# Replacing side chains in a nanobody against a calmodulin-like protein

## The starting design

The target is a calmodulin-like protein from Branchiostoma, or possibly one domain of it, and the binder is a nanobody. Both chains are numbered sequentially, without antibody numbering conventions.

Target sequence: MAGQLTDAQIAKMREQFVTFSQDGSGKVTADQMIQVYGALGIALSEEQKQEIRKAVLAVDPSGGPISADDYLARMQMTDSAMAAFKMFDKDNSGYIDKNEIIQGMAQLGMQVTEEEAEEMLQEADTDGDGRINYEEFAKTFQ

Starting nanobody: EVQLVESGGGVVQPGGSLRLSCVASRIWAVLHPKAWYRQTPGNQRDWLATIDLFGSTNYADSVKGRFTVSRDNAKNTVYLQMNSLRPEDTALYYCRDDVTGYWGQGTLVTVSS

Predicted starting complex, target first:
């Protein structure tokens, strides 16, 4: 998500989950989530609305309703996954190879062997092309 | 397979301190946000604190200022430093990987005089 919410916006979002939940549970559907953003004063494009719907489905495949905590955790994971991918994909090729796994893990303070990096690559590389694109990488965050 | 292992629980007097540890076995898990929860009998698990890959933290109001979450990436370990402990902090403490949803088996903290 392009904008990270401030602490004040997060607090207001939690209040608005209570306001927009119809059953008093503090859980909202995707449509109610769009209303929550409106109450925060944030205008959403149609693409952003669709991303919210996808995020709700990722938390709850039945389409909701979901809690503020689950939504915020999902958004934090998405932001963290993008930041982590950019840390590994230093040449902006759109892919992470085994050597980039080793280098990125070393940057985090974790020394991994060639064998460990190969295992990590094979775990994430669902299409078997020997490297990890963002979609495959993000699945390690789902 | 065991994915997360908590340790460091025990018996401590009010006002005391404990440090809990949570070790993850998967190398990729170092990238995952981790959270600490606690549970008393008959109740749901209560969220306490979260830490992400880059060390950014969030705390429940009930523990803010008394508990500190931290991480050591070289050991794939997350810690919960608990200070100024009170009898109401007595609970089974769990570590959770917020990506996979896996829980550790928990470590018991008892605060009693």
């Amino acid at each position: 998500m392009a904008g990270q919410l401030t602490d004040a916006q997060i607090a207001k979002m939690r209040e608005q989950f209570v306001t927009f939940s119809q059953d008093g549970s503090g859980k909202v559907t995707a449509d109610q989530m769009i209303q929550v953003y409106g109450a925060l004063g944030i205008a959403l494009s149609e693409e952003q609305k669709q991303e919210i719907r996808k995020a709700v489905l990722a938390v709850d495949p039945s389409g909701g309703p979901i809690s503020a905590d689950d939504y915020l955790a999902r958004m934090q994971m998405t932001d963290s996954a993008m930041a982590a991918f950019k840390m590994f994909d230093k040449d902006n090729s759109g892919y992470i190879d085994k050597n980039e796994i080793i280098q990125g893990m070393a940057q985090l303070g974790m020394q991994v062997t060639e064998e460990e990096a190969e295992e990590m690559l094979q775990e994430a590389d669902t299409d078997g092309d020997g490297r990890i694109n963002y979609e495959e990488f993000a699945k390690t965050f789902q | 397979e065991v994915q997360l292992v908590e340790s460091g629980g025990g018996v401590v007097q009010p006002g005391g301190s404990l440090r809990l540890s949570c070790v993850a076995s998967r190398i990729w898990a170092v990238l995952h946000p981790k959270a600490w929860y606690r549970q008393t009998p008959g109740n749901q698990r209560d969220w306490l604190a979260t830490i992400d890959l880059f060390g950014s933290t969030n705390y429940a109001d009930s523990v803010k200022g008394r508990f500190t979450v931290s991480r050591d990436n070289a050991k794939n370990t997350v810690y919960l430093q608990m200070n100024s402990l009170r009898p109401e902090d007595t609970a089974l403490y769990y570590c959770r990987d917020d990506v996979t949803g896996y829980w550790g088996q928990g470590t018991l903290v008892t605060v009693s005089s």

The nanobody's first binding loop, CDR1, lays Ile27, Trp28, Val30 and Leu31 against a largely hydrophobic target surface that includes Phe88, Met105, Met120, Phe137 and Phe141. Beside them, binder Arg26 forms a salt bridge with target Glu123. CDR2 touches target Ala83 and Leu108, while CDR3 reaches target Met77 and Phe141.

All structures and binding changes here are computed by a prediction model, not measured. Each round modifies the best design so far, called the reference, and is judged against it.

## Round 1: Trp28Tyr and Asp98Trp

This pair is worth a look, because it is predicted to impair binding. In the reference, Trp28 rests among target Met105, Met120, Ile132 and Phe137, whereas Asp98 has no consistent partner. The variant cannot be placed reliably. Tyrosine may fill the hydrophobic site poorly, or the added bulk at 98 may interfere.

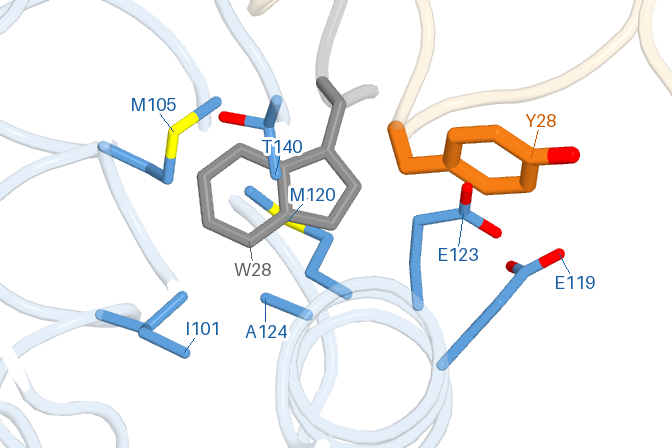
Trp28Tyr near target Met105, Met120 and Thr140, with the old side chain gray, the new one orange and target residues blue. Only one of the repeated predictions is pictured each time, with dashes for its possible hydrogen bonds; the text follows the consensus of the predictions, so the two can differ.

## Round 2: Ile27Leu and His32Tyr

The model reports essentially unaltered binding for this pair. Leu27 keeps target Glu116 and Met120 and adds Met110. His32 only grazes target Thr140, whereas Tyr32 hydrogen-bonds to its backbone and meets Phe141. The extra contacts bring no clear benefit, and neither replacement is kept.

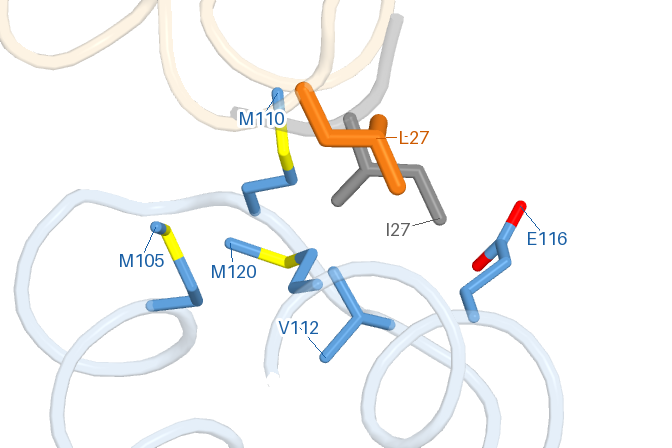
Ile27Leu beside target Met110, Glu116 and Met120.

## Round 3: Val30Pro and Phe54Tyr

The model estimates that these replacements diminish binding. Val30 ordinarily touches target Met105 and Met110, and Phe54 touches target Ala83, but the variant's position is uncertain. Proline could distort CDR1, or tyrosine's hydroxyl could suit its nonpolar surroundings badly.

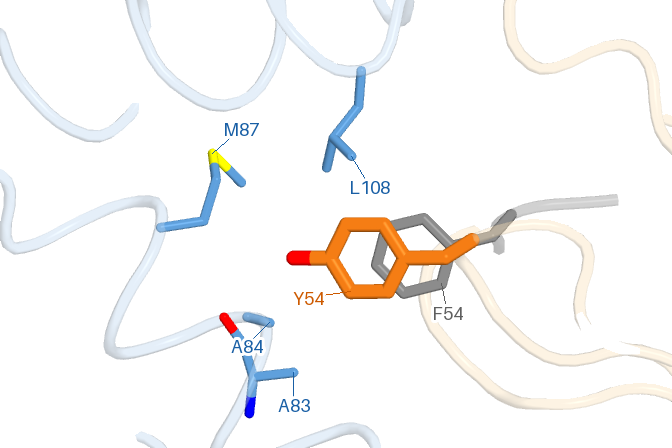
Phe54Tyr near target Ala83, Met87 and Leu108.

## Round 4: Asp98Glu and Val99Ser

Next to the reference, this variant is predicted to bind better. The longer Glu98 just reaches target Ala73 and Met77, Ser99 preserves valine's contacts with target Met77 and Phe141, and binder Thr100 now meets target Gln142. CDR3 may settle more comfortably, though neither replacement can be credited alone. Both enter the reference.

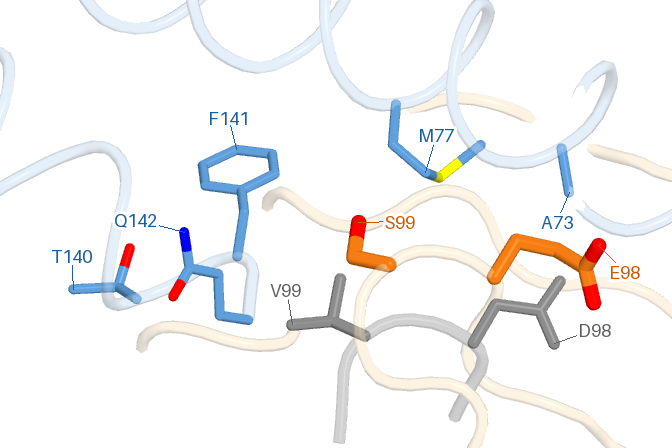
Asp98Glu and Val99Ser with target Ala73, Met77 and Phe141.

## Round 5: Arg26Leu and Arg96Gln

Following these replacements, the modelled complex is less stable. Arg26 pairs with target Glu123 and hydrogen-bonds to the target backbone at Thr140, while Leu26 merely brushes Glu123. Gln96 loses arginine's faint contact with target Ala73. Removing positive charge probably suits this acidic target poorly, and both arginines stay.

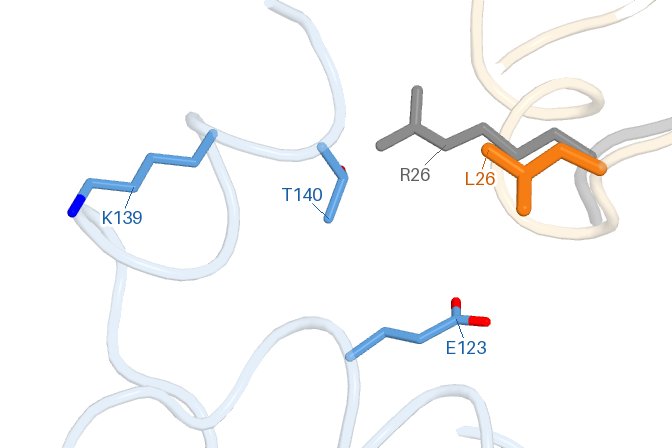
Arg26Leu beside target Glu123 and Thr140.

## Round 6: Asp52His and Thr100Asn

The predicted effect of this pair on binding is positive. His52 lies against target Gln76, where aspartate had no lasting contact, and Asn100 touches target Gln142 as threonine did. The new contact and the loss of a negative charge may help, but Asn100 could also contribute. Both are carried forward.

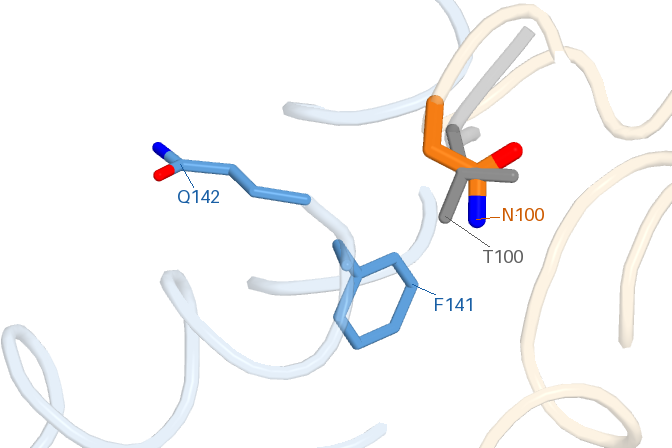
Thr100Asn near target Phe141 and Gln142.

## Round 7: Thr57Ser

Thr57Ser is instructive because it hardly moves predicted binding. Either residue only skims target Asp7, so threonine's methyl group seems to matter little. The reference keeps Thr57.

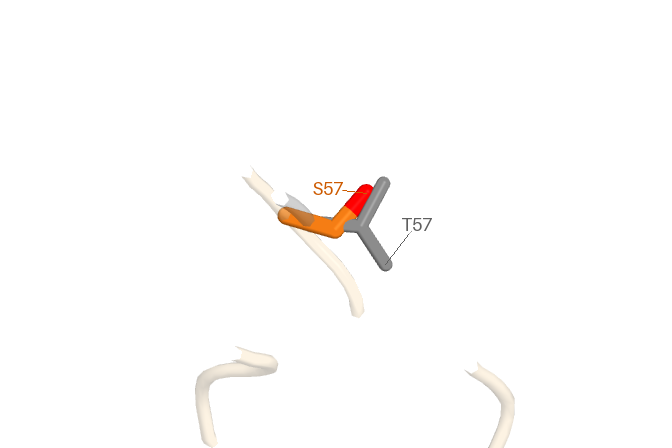
Thr57Ser, with no target residue close enough to be drawn.

## Round 8: Asn100Leu

The model's verdict on Asn100Leu is impaired binding. Leucine still touches target Gln142, but binder Arg96 loses a salt bridge with target Asp70, and Arg26 its bond to the target backbone. New CDR1 contacts with target Val112 and Ala124 apparently do not compensate. Asn100 stays, perhaps because a polar side chain suits the target's chain end.

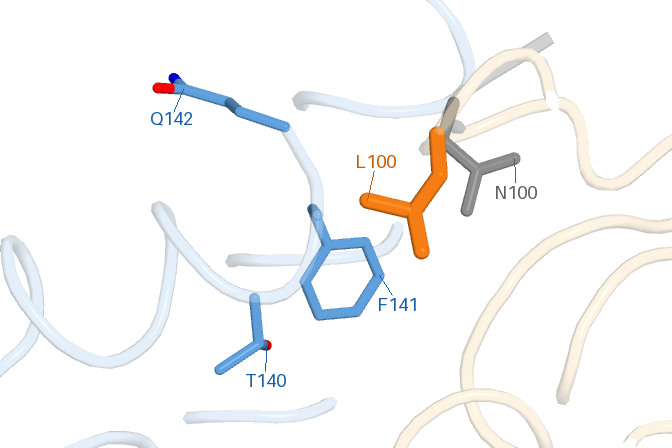
Asn100Leu beside target Phe141 and Gln142.

## Round 9: Asn58Asp

By the model's estimate, Asn58Asp leaves binding about the same. A hydrogen bond to target Asp7 gives way to neighboring like charges, while binder His52 gains a hydrogen bond to target Gln76. These changes may offset each other. Asn58 is retained.

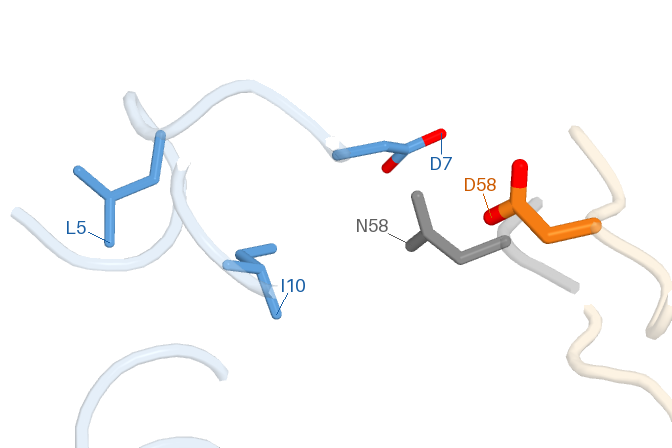
Asn58Asp near target Asp7 and Ile10.

## Round 10: Arg26Thr and Trp28Ile

Compared with the reference, this variant is predicted to bind far worse. No dependable arrangement emerges. Threonine cannot reproduce Arg26's salt bridge with target Glu123, and isoleucine lacks both the broad ring of Trp28 and a side-chain donor for the target backbone at Met120. Either loss could be responsible.

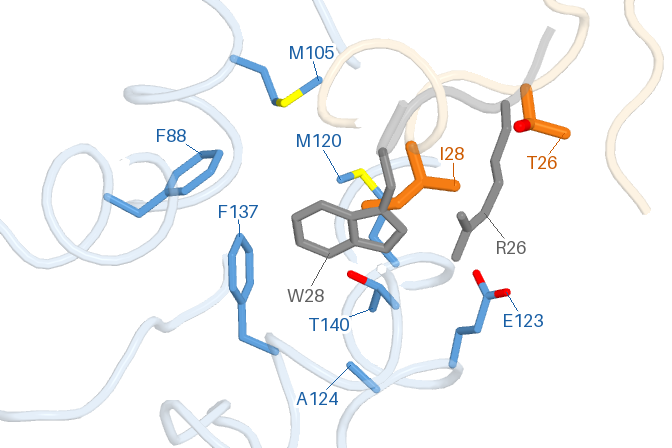
Arg26Thr and Trp28Ile with target Met105, Met120, Glu123 and Phe137.

## Round 11: Leu53Val

With Leu53Val, the computed complex is more stable. Leucine touches target Ala84 and Leu108, whereas valine sits against target Ser80. The shorter side chain may let CDR2 fit more closely along this helix. Val53 joins the reference.

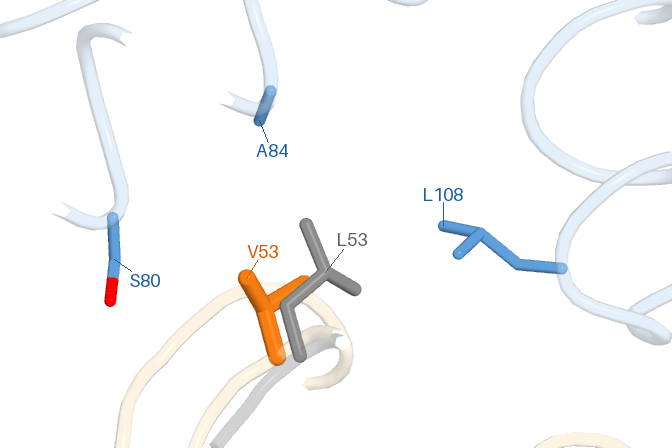
Leu53Val among target Ser80, Ala84 and Leu108.

## Round 12: Asn58Asp and Asn100Thr

The predicted effect of these replacements is strongly negative. Asp58 abandons target Asp7 and Ile10 and only grazes Gln76. Thr100 still meets target Gln142, but binder Pro33 loses target Gln76 and Met77. Since Asn58Asp alone was neutral earlier, the cause may be Thr100, the combination, or the new Val53 background. Both asparagines stay.

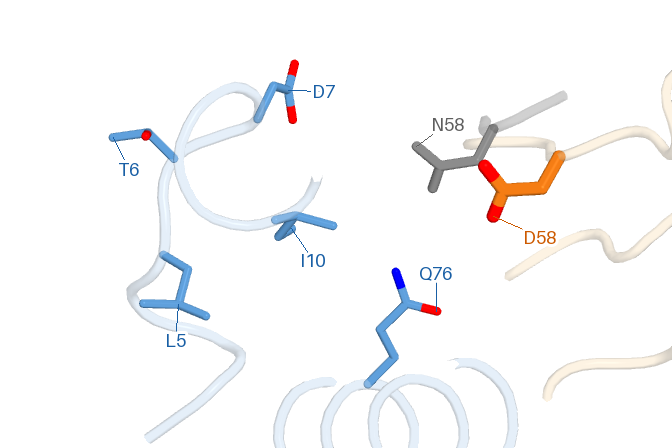
Asn58Asp near target Asp7, Ile10 and Gln76.

## Round 13: Arg96Gly and Ser99Thr

This pair merits attention because it greatly impairs predicted binding. Glycine forfeits the salt bridge with target Asp70, while Thr99 keeps target Met77 and Phe141. Elsewhere, binder Tyr37 loses target Asp69, and Asn58 its bond to target Asp7. The missing charge is a plausible cause, although branching at 99 may also matter. Neither replacement is kept.

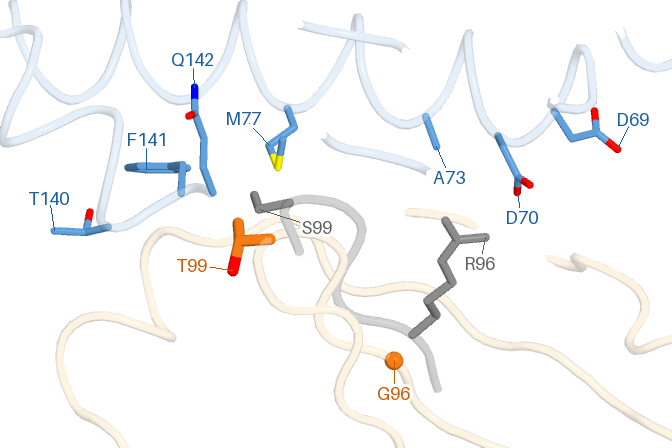
Arg96Gly and Ser99Thr with target Asp70, Met77 and Phe141.

## Round 14: Glu98Asp

For Glu98Asp, the model returns impaired binding. Both residues touch target Ala73, so the contacts do not explain the difference. Because charge is conserved, glutamate's extra length is the likely advantage, and Glu98 remains.

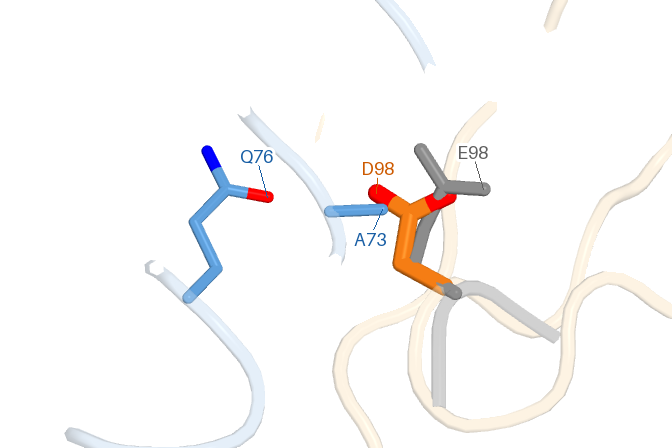
Glu98Asp beside target Ala73 and Gln76.

## Round 15: Arg26Trp and Val53Leu

The model estimates diminished binding for this pair. Trp26 finds no steady partner in place of target Glu123 and Thr140. Leu53 returns from target Ser80 to Ala84 and Leu108, undoing round 11, and binder Trp28 loses its bond to the target backbone at Met120. Both replacements may contribute, and neither is adopted.

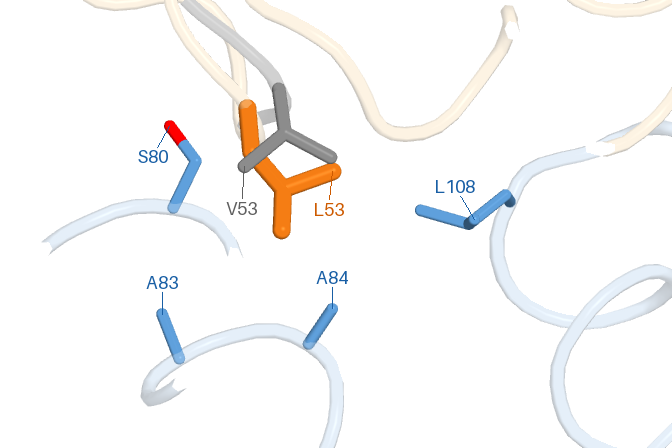
Val53Leu among target Ser80, Ala84 and Leu108.

## Round 16: His52Thr and Asn58Thr

Beside the reference, this variant is expected to bind worse. Thr52 trades target Gln76 for a glancing contact with Ser80. Thr58 loses the hydrogen bond to target Asp7 and the contact with Ile10, and binder Lys64 loses its salt bridge with Asp7. The threonines may be too short here, and the reference stands.

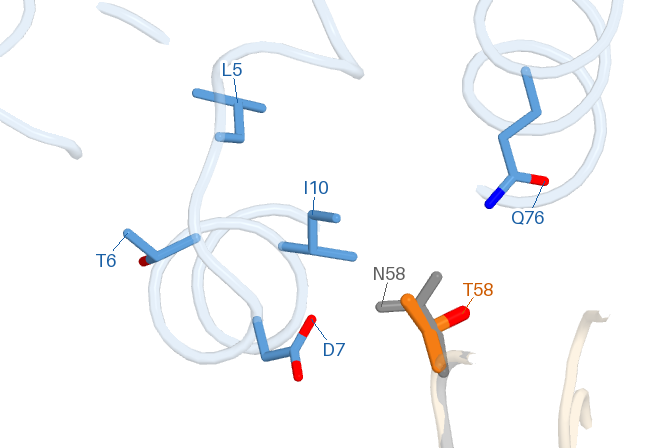
Asn58Thr near target Asp7, Ile10 and Gln76.

## Round 17: Leu31Gln

After Leu31Gln, the predicted complex is far less stable. Leucine nestles among target Ala84, Phe88, Met105, Phe137 and Phe141. Glutamine keeps only Phe141 of these and hydrogen-bonds to target Thr140, while binder Pro33 loses target Gln76, Met77 and Ser80. The new bond apparently cannot repay the lost hydrophobic packing, so Leu31 stays.

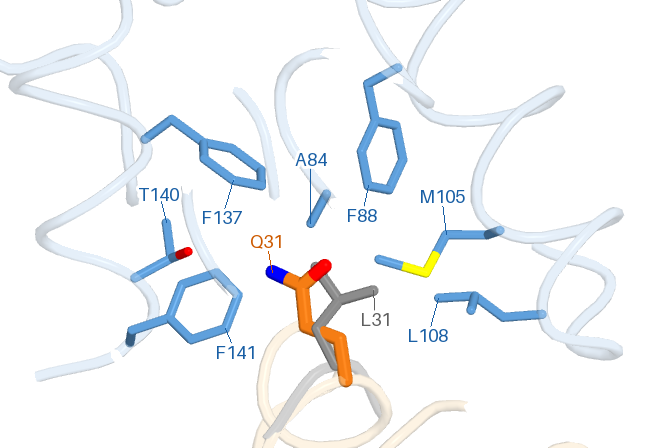
Leu31Gln among target Phe88, Met105, Thr140 and Phe141.

## The final design

The best design comes from round 11 and carries Asp52His, Leu53Val, Asp98Glu, Val99Ser and Thr100Asn. It is predicted to bind far better than the start, with a confidently modelled interface.

Final nanobody: EVQLVESGGGVVQPGGSLRLSCVASRIWAVLHPKAWYRQTPGNQRDWLATIHVFGSTNYADSVKGRFTVSRDNAKNTVYLQMNSLRPEDTALYYCRDESNGYWGQGTLVTVSS

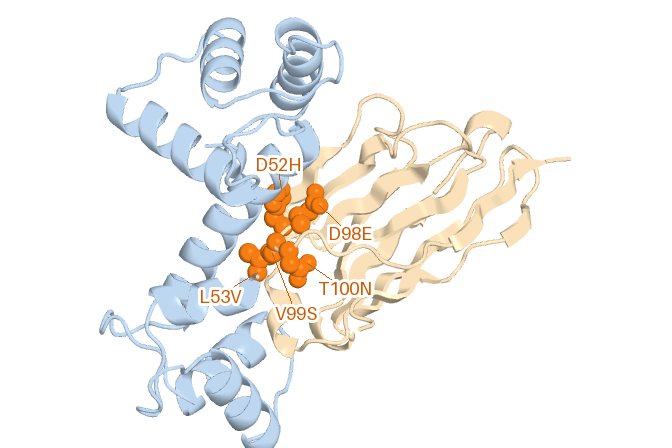
The final complex, with the target pale blue, the binder pale orange and side chains that differ from the start as orange spheres.

## What this target wants

The predictions favor hydrophobic CDR1 side chains against the target's methionines and phenylalanines. The evidence is clearest for binder Leu31; Trp28 also appears central but was never replaced alone. Around this core, they favor binder Arg26 and Arg96 opposite target Glu123 and Asp70, again judging from paired replacements.

Single replacements support a compact Val53 against target Ser80, glutamate over aspartate at binder position 98, and asparagine over leucine at 100. His52 against target Gln76, Asn58 against target Asp7 and a small Ser99 against target Met77 and Phe141 belong to the favored design, though their individual value is less certain.

The predictions discourage putting a polar side chain at 31, shrinking Trp28 or removing either arginine. They also caution against choosing a replacement merely because it adds contacts.